The target was a cupin domain-containing protein.

Target sequence: MHITDCRQGRYGRVMDGSLLAEVLHPERAGMPAFGCSIARAIVREGEATLPHRLRKSAEVYYILAGAGIMHLGSASAAVRADMLVYIPPGTVQWIENTGTGDLVFLCIVDPSWQPADEELIG

Starting nanobody, numbered sequentially along the chain: EVQLLESGGGEVQPGGSLRLSCAASGFTISSYGMSWYRQAPGKQREWVSTIVPQGLTVYAESVKGRFTISRDNAKNTLYLQMSSLRAEDTAVYYCAAFKVQGYRSPIDDEGTNDYWGQGTLVTVKP

Computed backbone of the complex, before any changes:
């Protein structure tokens, strides 16, 4: 049985400015075979992530708390808790917290996230 | 050979201001993540602030609103403008640099850094 309390994860600031804990990745020791990786991200009030894209993997954000604006390429839309965002491979993505308090979401990446897949946008 | 050389430390009154500098040689700071850390007596070294190549600045909660990180790429120099200084800001301040390896490179983790300076002492005391 594998159970994780993701609120107790090891959060750190990452290059897009968010606080992030990787909570499931099949390439980490002791993990079962699985096609996806999952991270839990926090964007503080008044902050936003930097634009980036994944070349091969698709990504899903599932919003757990807060409100913000999701940006995919030139398009944008408001998001709030219990909304899901599908991000196709190759799409420039960034999200901003426009609410009060933290914007919290899961990042589900399929195939599992790899450093070499990620491209920083200037 | 890479070097990071901090300067600008000194003694200051509570509520005062100081500007720290970190002159880099042997690499170009504009392509690196650049950070400040500090270590108070008897404590573990803690992350203070980072500026990334794209210009995003991030701060530890304890300094947010009082400290400003910046850089001058032409001078290859990192800065930390400190204001509203308090006794708990007394520490040796270190400049550090890391190569960017993707969005999930932890910027507030000592282990990420490739290069470190020798530190400059800041003392907040009446």
């Amino acid at each position: 049985m594998h159970i994780t309390d993701c609120r107790q994860g090891r959060y750190g600031r990452v290059m897009d400015g968010s606080l992030l804990a990787e909570v499931l990745h099949p390439e980490r020791a002791g993990m079962p075979a699985f096609g996806c990786s999952i991270a839990r991200a926090i964007v503080r009030e008044g902050e936003a992530t930097l634009p980036h894209r994944l070349r091969k993997s698709a990504e899903v954000y599932y919003i757990l708390a807060g409100a913000g604006i999701m940006h995919l390429g030139s398009a944008s839309a408001a998001v709030r808790a219990d909304m899901l965002v599908y991000i196709p491979p190759g799409t420039v993505q960034w999200i901003e917290n426009t609410g009060t308090g933290d914007l919290v979401f899961l990042c589900i990446v399929d195939p599992s996230w790899q450093p070499a897949d990620e491209e920083l946008i200037g | 050979e890479v070097q990071l050389l901090e300067s600008g430390g000194g003694e200051v009154q509570p509520g005062g201001s100081l500007r720290l500098s970190c002159a880099a040689s042997g690499f170009t700071i504009s392509s690196y993540g650049m950070s400040w850390y500090r270590q108070a007596p008897g404590k573990q070294r803690e992350w203070v602030s980072t500026i990334v190549p794209q210009g995003l600045t991030v701060y530890a909660e304890s300094v947010k609103g009082r400290f400003t990180i910046s850089r001058d790429n032409a001078k290859n120099t990192l800065y930390l403008q400190m204001s509203s200084l308090r006794a708990e800001d007394t520490a040796v301040y270190y400049c550090a640099a890391f190569k960017v390896q993707g969005y999930r490179s932890p910027i507030d983790d000592e282990g990420t850094n490739d290069y470190w300076g020798q530190g400059t002492l800041v003392t907040v005391k009446p």

All structures and changes in binding were computational predictions, and none was checked by measurement.

## Design 1: D108R

The binder's D108, in CDR3, lay against target G12 and R13 and hydrogen-bonded to the R13 backbone. Relative to the baseline, here the starting nanobody, D108R was predicted to bind worse and was not kept. The arginine could not be placed reliably. Reversing the charge may have cost the hydrogen bond and introduced repulsion from target R13.

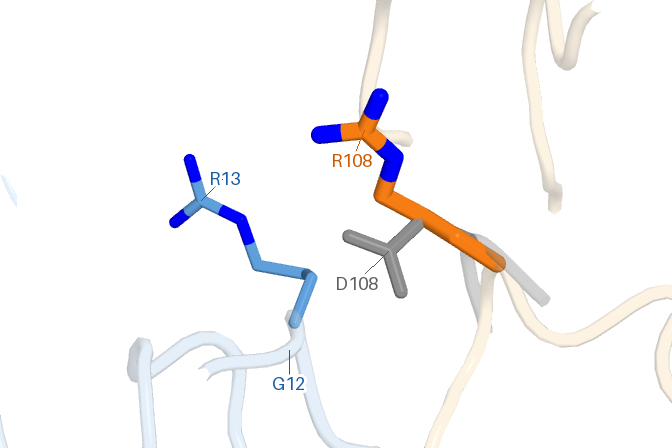
D108R beside target G12 and R13, with the old side chain in gray, the new one in orange and target residues in blue. Each close-up shows one of several predicted models, with close polar atoms joined by dashes; only those that persist from model to model count as bonds in the text.

## Design 2: Y103A+S105L

In CDR3, Y103 touched target M15, D16, L50, P51, H52, E118 and L120, with hydrogen bonds to M15, P51 and E118. S105 only grazed target R13, V14 and M15. Predicted binding with Y103A+S105L improved, and this design became the baseline.

A103 gave up target L50 and P51, but its backbone kept the bonds to M15 and E118 and added one to D16. L105 rested on target M15 and bonded to its backbone, while binder L56 reached target G17. Closer backbone pairing may have outweighed the loss of the ring, though neither mutation could be credited separately.

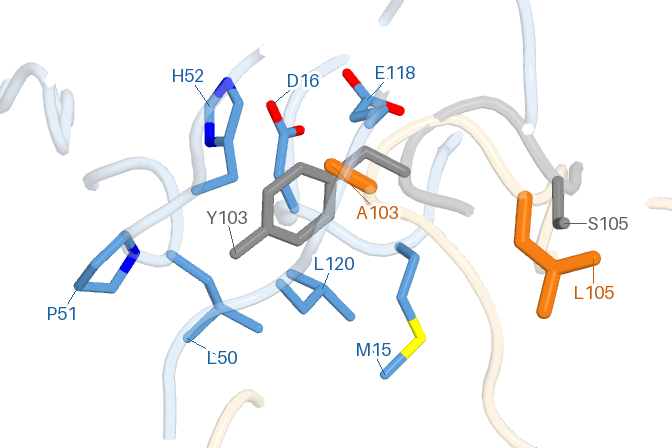
Y103A+S105L with target M15, D16, L50, P51, H52, E118 and L120.

## Design 3: Q54R

Q54, in CDR2, leaned on L50 in a target loop. Taken alone, the Q54R variant was expected to bind much less tightly than the baseline and was dropped. No dependable bound structure emerged. A longer, charged side chain may have been a poor match for this nonpolar spot.

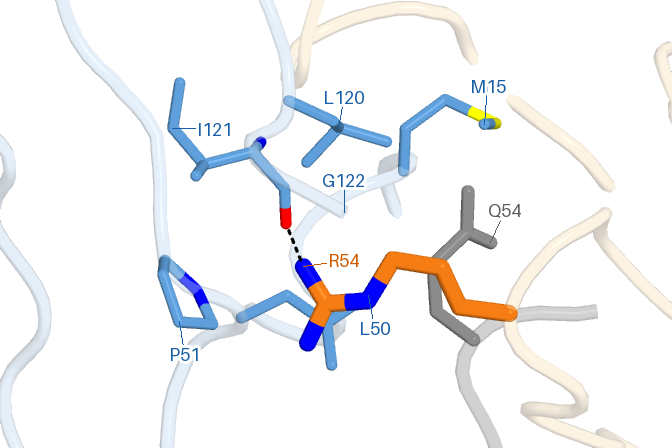
Q54R with target M15, L50, P51, L120, I121 and G122.

## Design 4: V52T+A103Y

V52, in CDR2, touched target M15. In CDR3, A103 made backbone hydrogen bonds to target M15, D16 and E118 and sat against H52 and L120. Relative to the baseline, V52T+A103Y was predicted to bind far worse and was set aside. Neither new residue had a trustworthy position. A hydroxyl beside methionine or the return of the bulky ring could have been responsible.

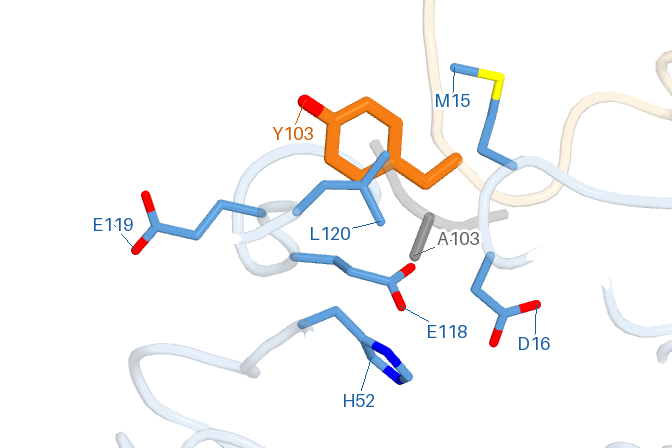
A103Y with target M15, D16, H52, E118, E119 and L120.

## Design 5: G102N

G102, in CDR3, had only glancing contact with target M15, E118 and L120. Computed binding with G102N improved greatly, and the mutation joined the baseline. The asparagine settled against target W113 and E118, while binder L56 lost target G17. The new side chain probably covered surface that glycine had left open, and it may also have made the loop less flexible.

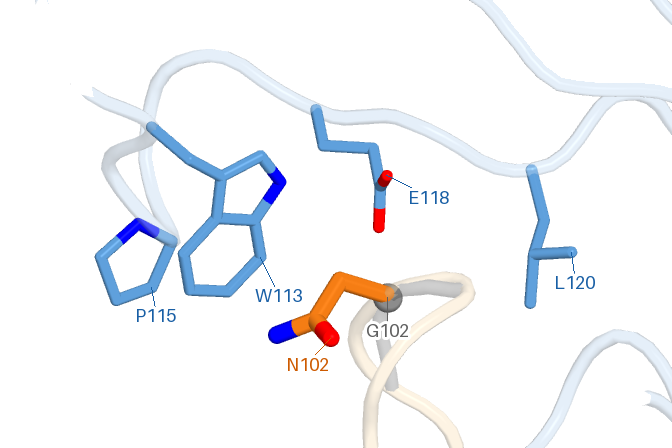
G102N with target W113, P115, E118 and L120.

## Design 6: R104A

R104, in CDR3, lay along target L20 and W113, formed a salt bridge with E59 and bonded through its backbone to E118. The R104A variant was expected to bind much less tightly than the baseline, so arginine stayed. The bound arrangement was uncertain, but a methyl group could hardly have replaced either the long nonpolar stem or the charged tip.

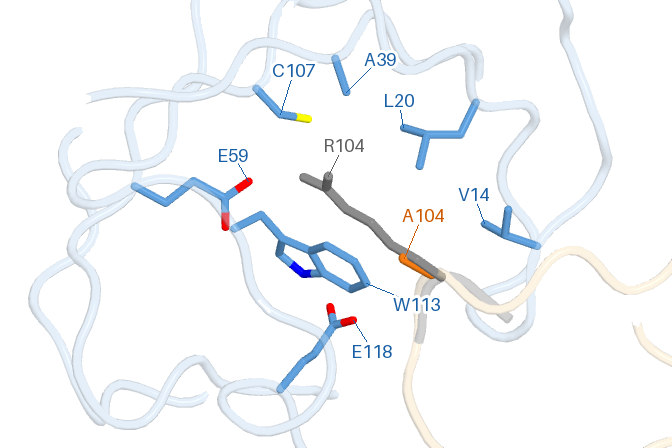
R104A with target V14, L20, A39, E59, C107, W113 and E118.

## Design 7: L105I

L105, in CDR3, paired backbone to backbone with target M15. Relative to the baseline, L105I was predicted to bind far worse and was discarded. Isoleucine kept that bond and touched M15, but binder W47 lost target R13, binder A103 stopped packing against target D16, and binder R104 lost its salt bridge to target E59. Branching at the beta carbon, next to the backbone, may have shifted the loop.

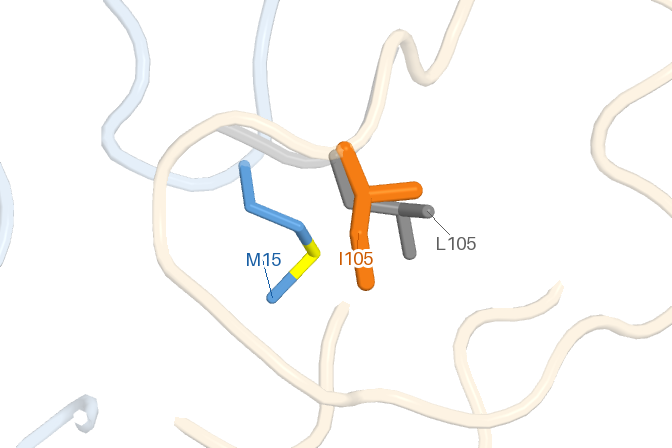
L105I with target M15.

## Design 8: V58Y+R104W

V58, in CDR2, touched target R13, and R104 in CDR3 engaged target L20, E59, W113 and E118. Modelled binding with V58Y+R104W worsened, and the baseline stood.

Y58 kept target R13 and added G17. W104 added target A39 and C107 but could not form the E59 salt bridge. In the framework, W47 lost target R13, and K64 left both its salt bridge with target E47 and its like-charged neighbour, target R13. The extra aromatic packing apparently did not repay the lost interactions.

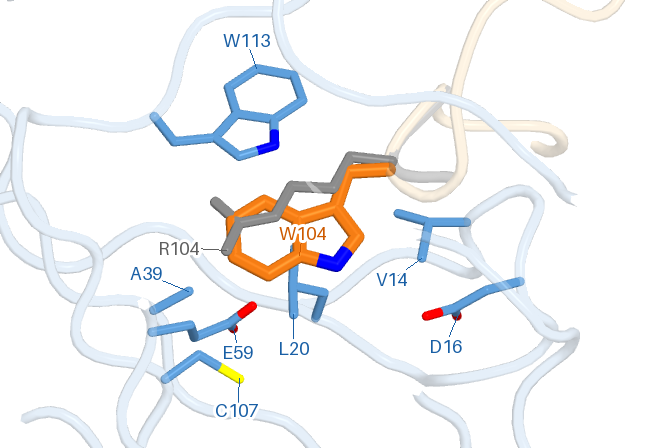
R104W with target V14, D16, L20, A39, E59, C107 and W113.

## Design 9: V52I+R104V

V52 in CDR2 rested on target M15, while R104 in CDR3 stretched past target L20 and W113 to E59. The V52I+R104V variant was expected to bind far less tightly than the baseline and was not retained. Its contacts could not be assigned with confidence. Valine, like alanine, lacked the reach and charge of R104, although the larger I52 may also have contributed.

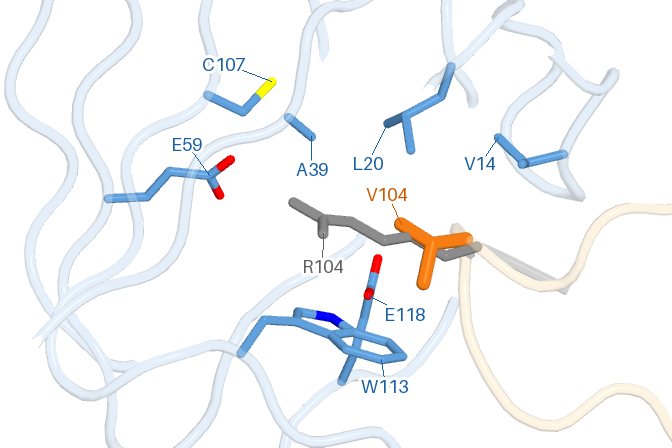
R104V with target V14, L20, A39, E59, C107, W113 and E118.

## Design 10: R104W+L105V

Of these CDR3 neighbours, R104 contacted target L20, E59, W113 and E118, and L105 bonded to the target M15 backbone. Relative to the baseline, R104W+L105V was predicted to bind far worse and was dropped. No reliable complex was obtained. Valine shares the beta branch of isoleucine, so the suspected problem of L105I may have compounded the loss of arginine.

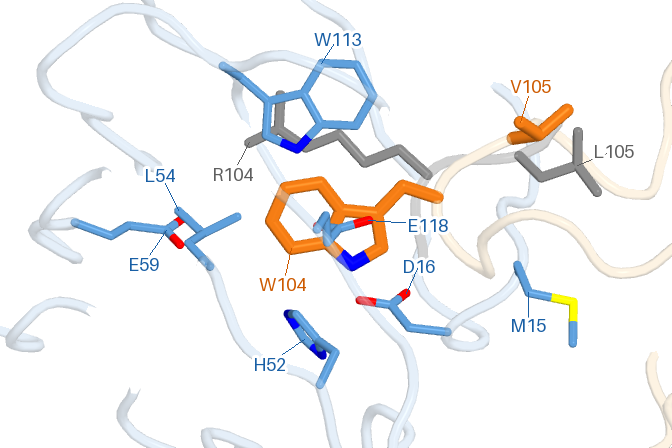
R104W+L105V laid onto the earlier design's pose, with target M15, D16, H52, L54, E59, W113 and E118.

## Design 11: Q54R+I107V

Q54 in CDR2 touched target L50. I107 in CDR3 paired with the backbone of R13, in a target strand, and covered R13, V14 and M15. Predicted binding with Q54R+I107V worsened sharply, and the pair was rejected. The new side chains could not be located with confidence. Q54R had caused a large decline by itself, so this result said little about I107V.

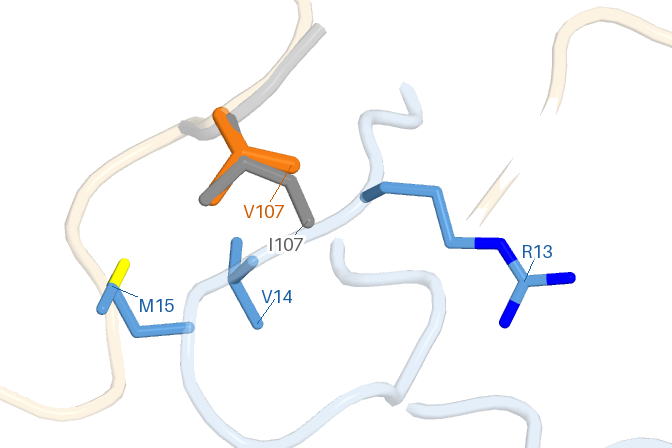
I107V with target R13, V14 and M15.

## Design 12: V100P+I107V

Within CDR3, V100 touched target M15, and I107 ran along target R13, V14 and M15. The V100P+I107V variant was expected to bind more tightly than the baseline and replaced it. Both new residues kept the old contacts, including the backbone bond to target R13, so contacts did not explain the gain. Proline may have stiffened the loop in a useful shape, but neither mutation was tested alone.

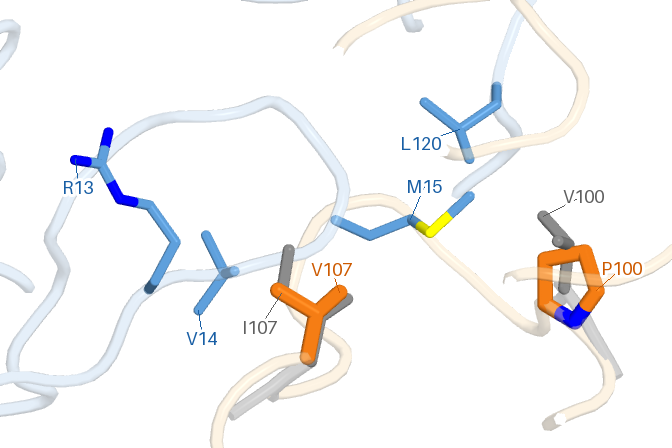
V100P+I107V with target R13, V14, M15 and L120.

## Design 13: V52L+Q54R

In CDR2, V52 met target M15 and Q54 met target L50. Relative to the baseline, V52L+Q54R was predicted to bind far worse and was not kept.

L52 only skimmed target V14, M15 and G17, while R54 lay on target L50 and P51. Binder P100 and Q101 picked up target L120, and binder L56 moved from target L50 to G17. Framework W47 and K64 lost target R13 and E47, respectively. The nanobody seemed to have shifted into a less favorable seat.

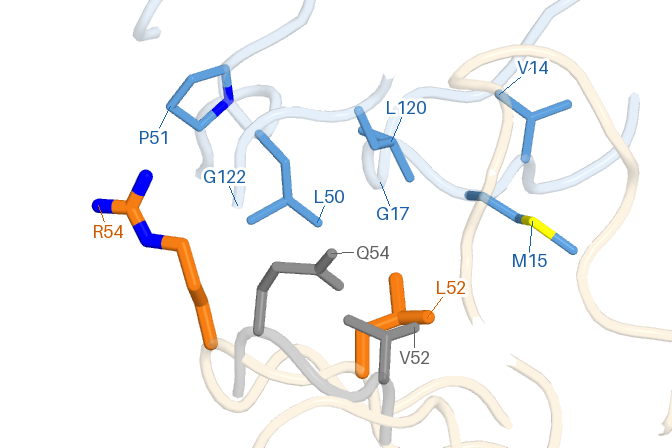
V52L+Q54R with target V14, M15, G17, L50, P51, L120 and G122.

## Design 14: G33A+V52L

G33, in CDR1, had no lasting contact with the target, and V52 in CDR2 touched target M15. Computed binding with G33A+V52L worsened greatly, leaving the baseline unchanged.

A33 and L52 both touched target M15, and binder P100 gained target L120. Binder L56 exchanged target L50 for G17 and E47, and the framework again lost its hold on target R13 and E47. Both V52L designs showed this pattern, suggesting that extra bulk around target M15 displaced the binder.

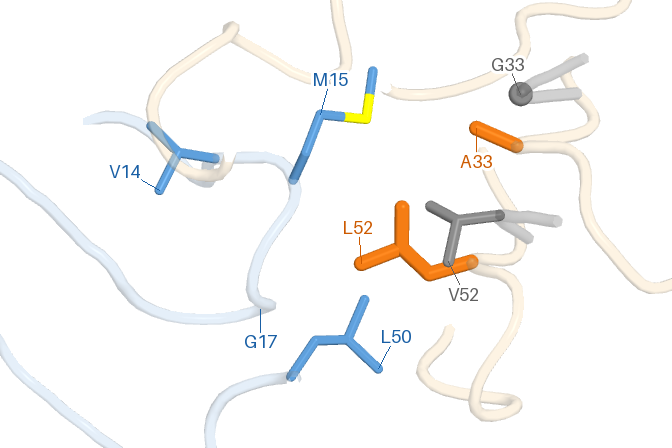
G33A+V52L with target V14, M15, G17 and L50.

## Design 15: Q54I+A103Y

Q54 in CDR2 lay on target L50, and the backbone of A103 in CDR3 bonded to target M15, D16 and E118. The Q54I+A103Y variant was expected to bind much less tightly than the baseline and was set aside.

I54 touched target L50 and L120. Y103 met target M15, E118 and L120 but kept only the M15 hydrogen bond. Binder N102 traded target E118 for P115, binder R104 lost its bond to target E118, and binder F98 lost target M15. The ring may have pried CDR3 away, although Q54I could have shared the blame.

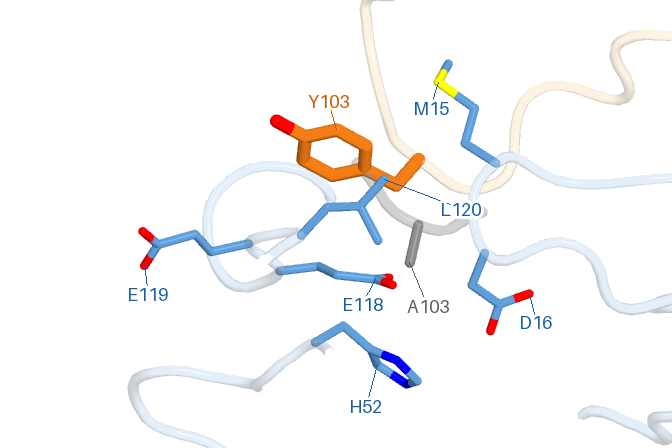
A103Y with target M15, D16, H52, E118, E119 and L120.

## Design 16: L56K

L56, in CDR2, sat against target L50. Relative to the baseline, L56K was predicted to bind far worse and was discarded. The lysine had no well-defined placement. Its charge probably disrupted a hydrophobic contact between the leucines.

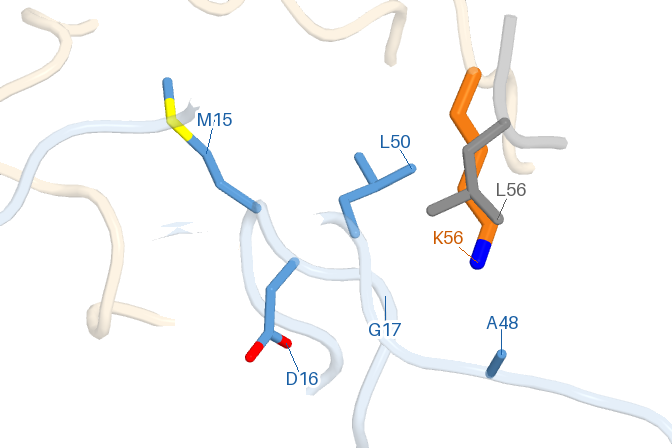
L56K with target M15, D16, G17, A48 and L50.

## Final design

The best design was design 12, which carried V100P+G102N+Y103A+S105L+I107V. It was predicted to bind far better than the starting nanobody, and its interface was modelled with confidence.

Final sequence: EVQLLESGGGEVQPGGSLRLSCAASGFTISSYGMSWYRQAPGKQREWVSTIVPQGLTVYAESVKGRFTISRDNAKNTLYLQMSSLRAEDTAVYYCAAFKPQNARLPVDDEGTNDYWGQGTLVTVKP

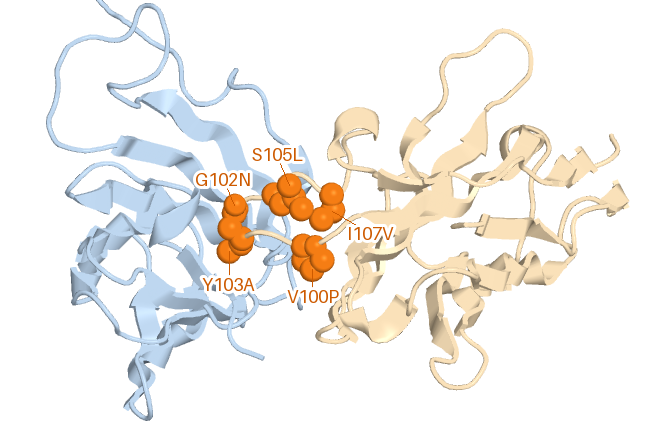
The whole final complex, with the target in pale blue, the binder in pale orange and side chains that differ from the start as orange spheres.

## What the predictions favored

The predictions favored a CDR3 whose backbone lay close to the target, with binder A103, R104, L105 and V107 hydrogen-bonding along target R13, M15, D16 and E118. Binder V52, F98, P100 and V107 gave target M15 a hydrophobic surround. Binder Q54 and L56 covered target L50, binder W47 and V58 met target R13, and binder K64 paired with target E47.

Single mutations gave the clearest preferences on the binder: asparagine over glycine at 102, leucine over isoleucine at 105, aspartate over arginine at 108, and the long arginine at 104. That arginine still lay against target L20 and W113 in the final model, though its E59 salt bridge was no longer evident. A small residue at 103, proline at 100 and valine at 52 and 107 were supported only by paired mutations.

The predictions disfavored positive charge at binder positions 54, 56 and 108, beta branching at 105, and every replacement tried for R104. With less certainty, they also argued against restoring tyrosine at 103 and against adding bulk or polarity at 52, beside target M15.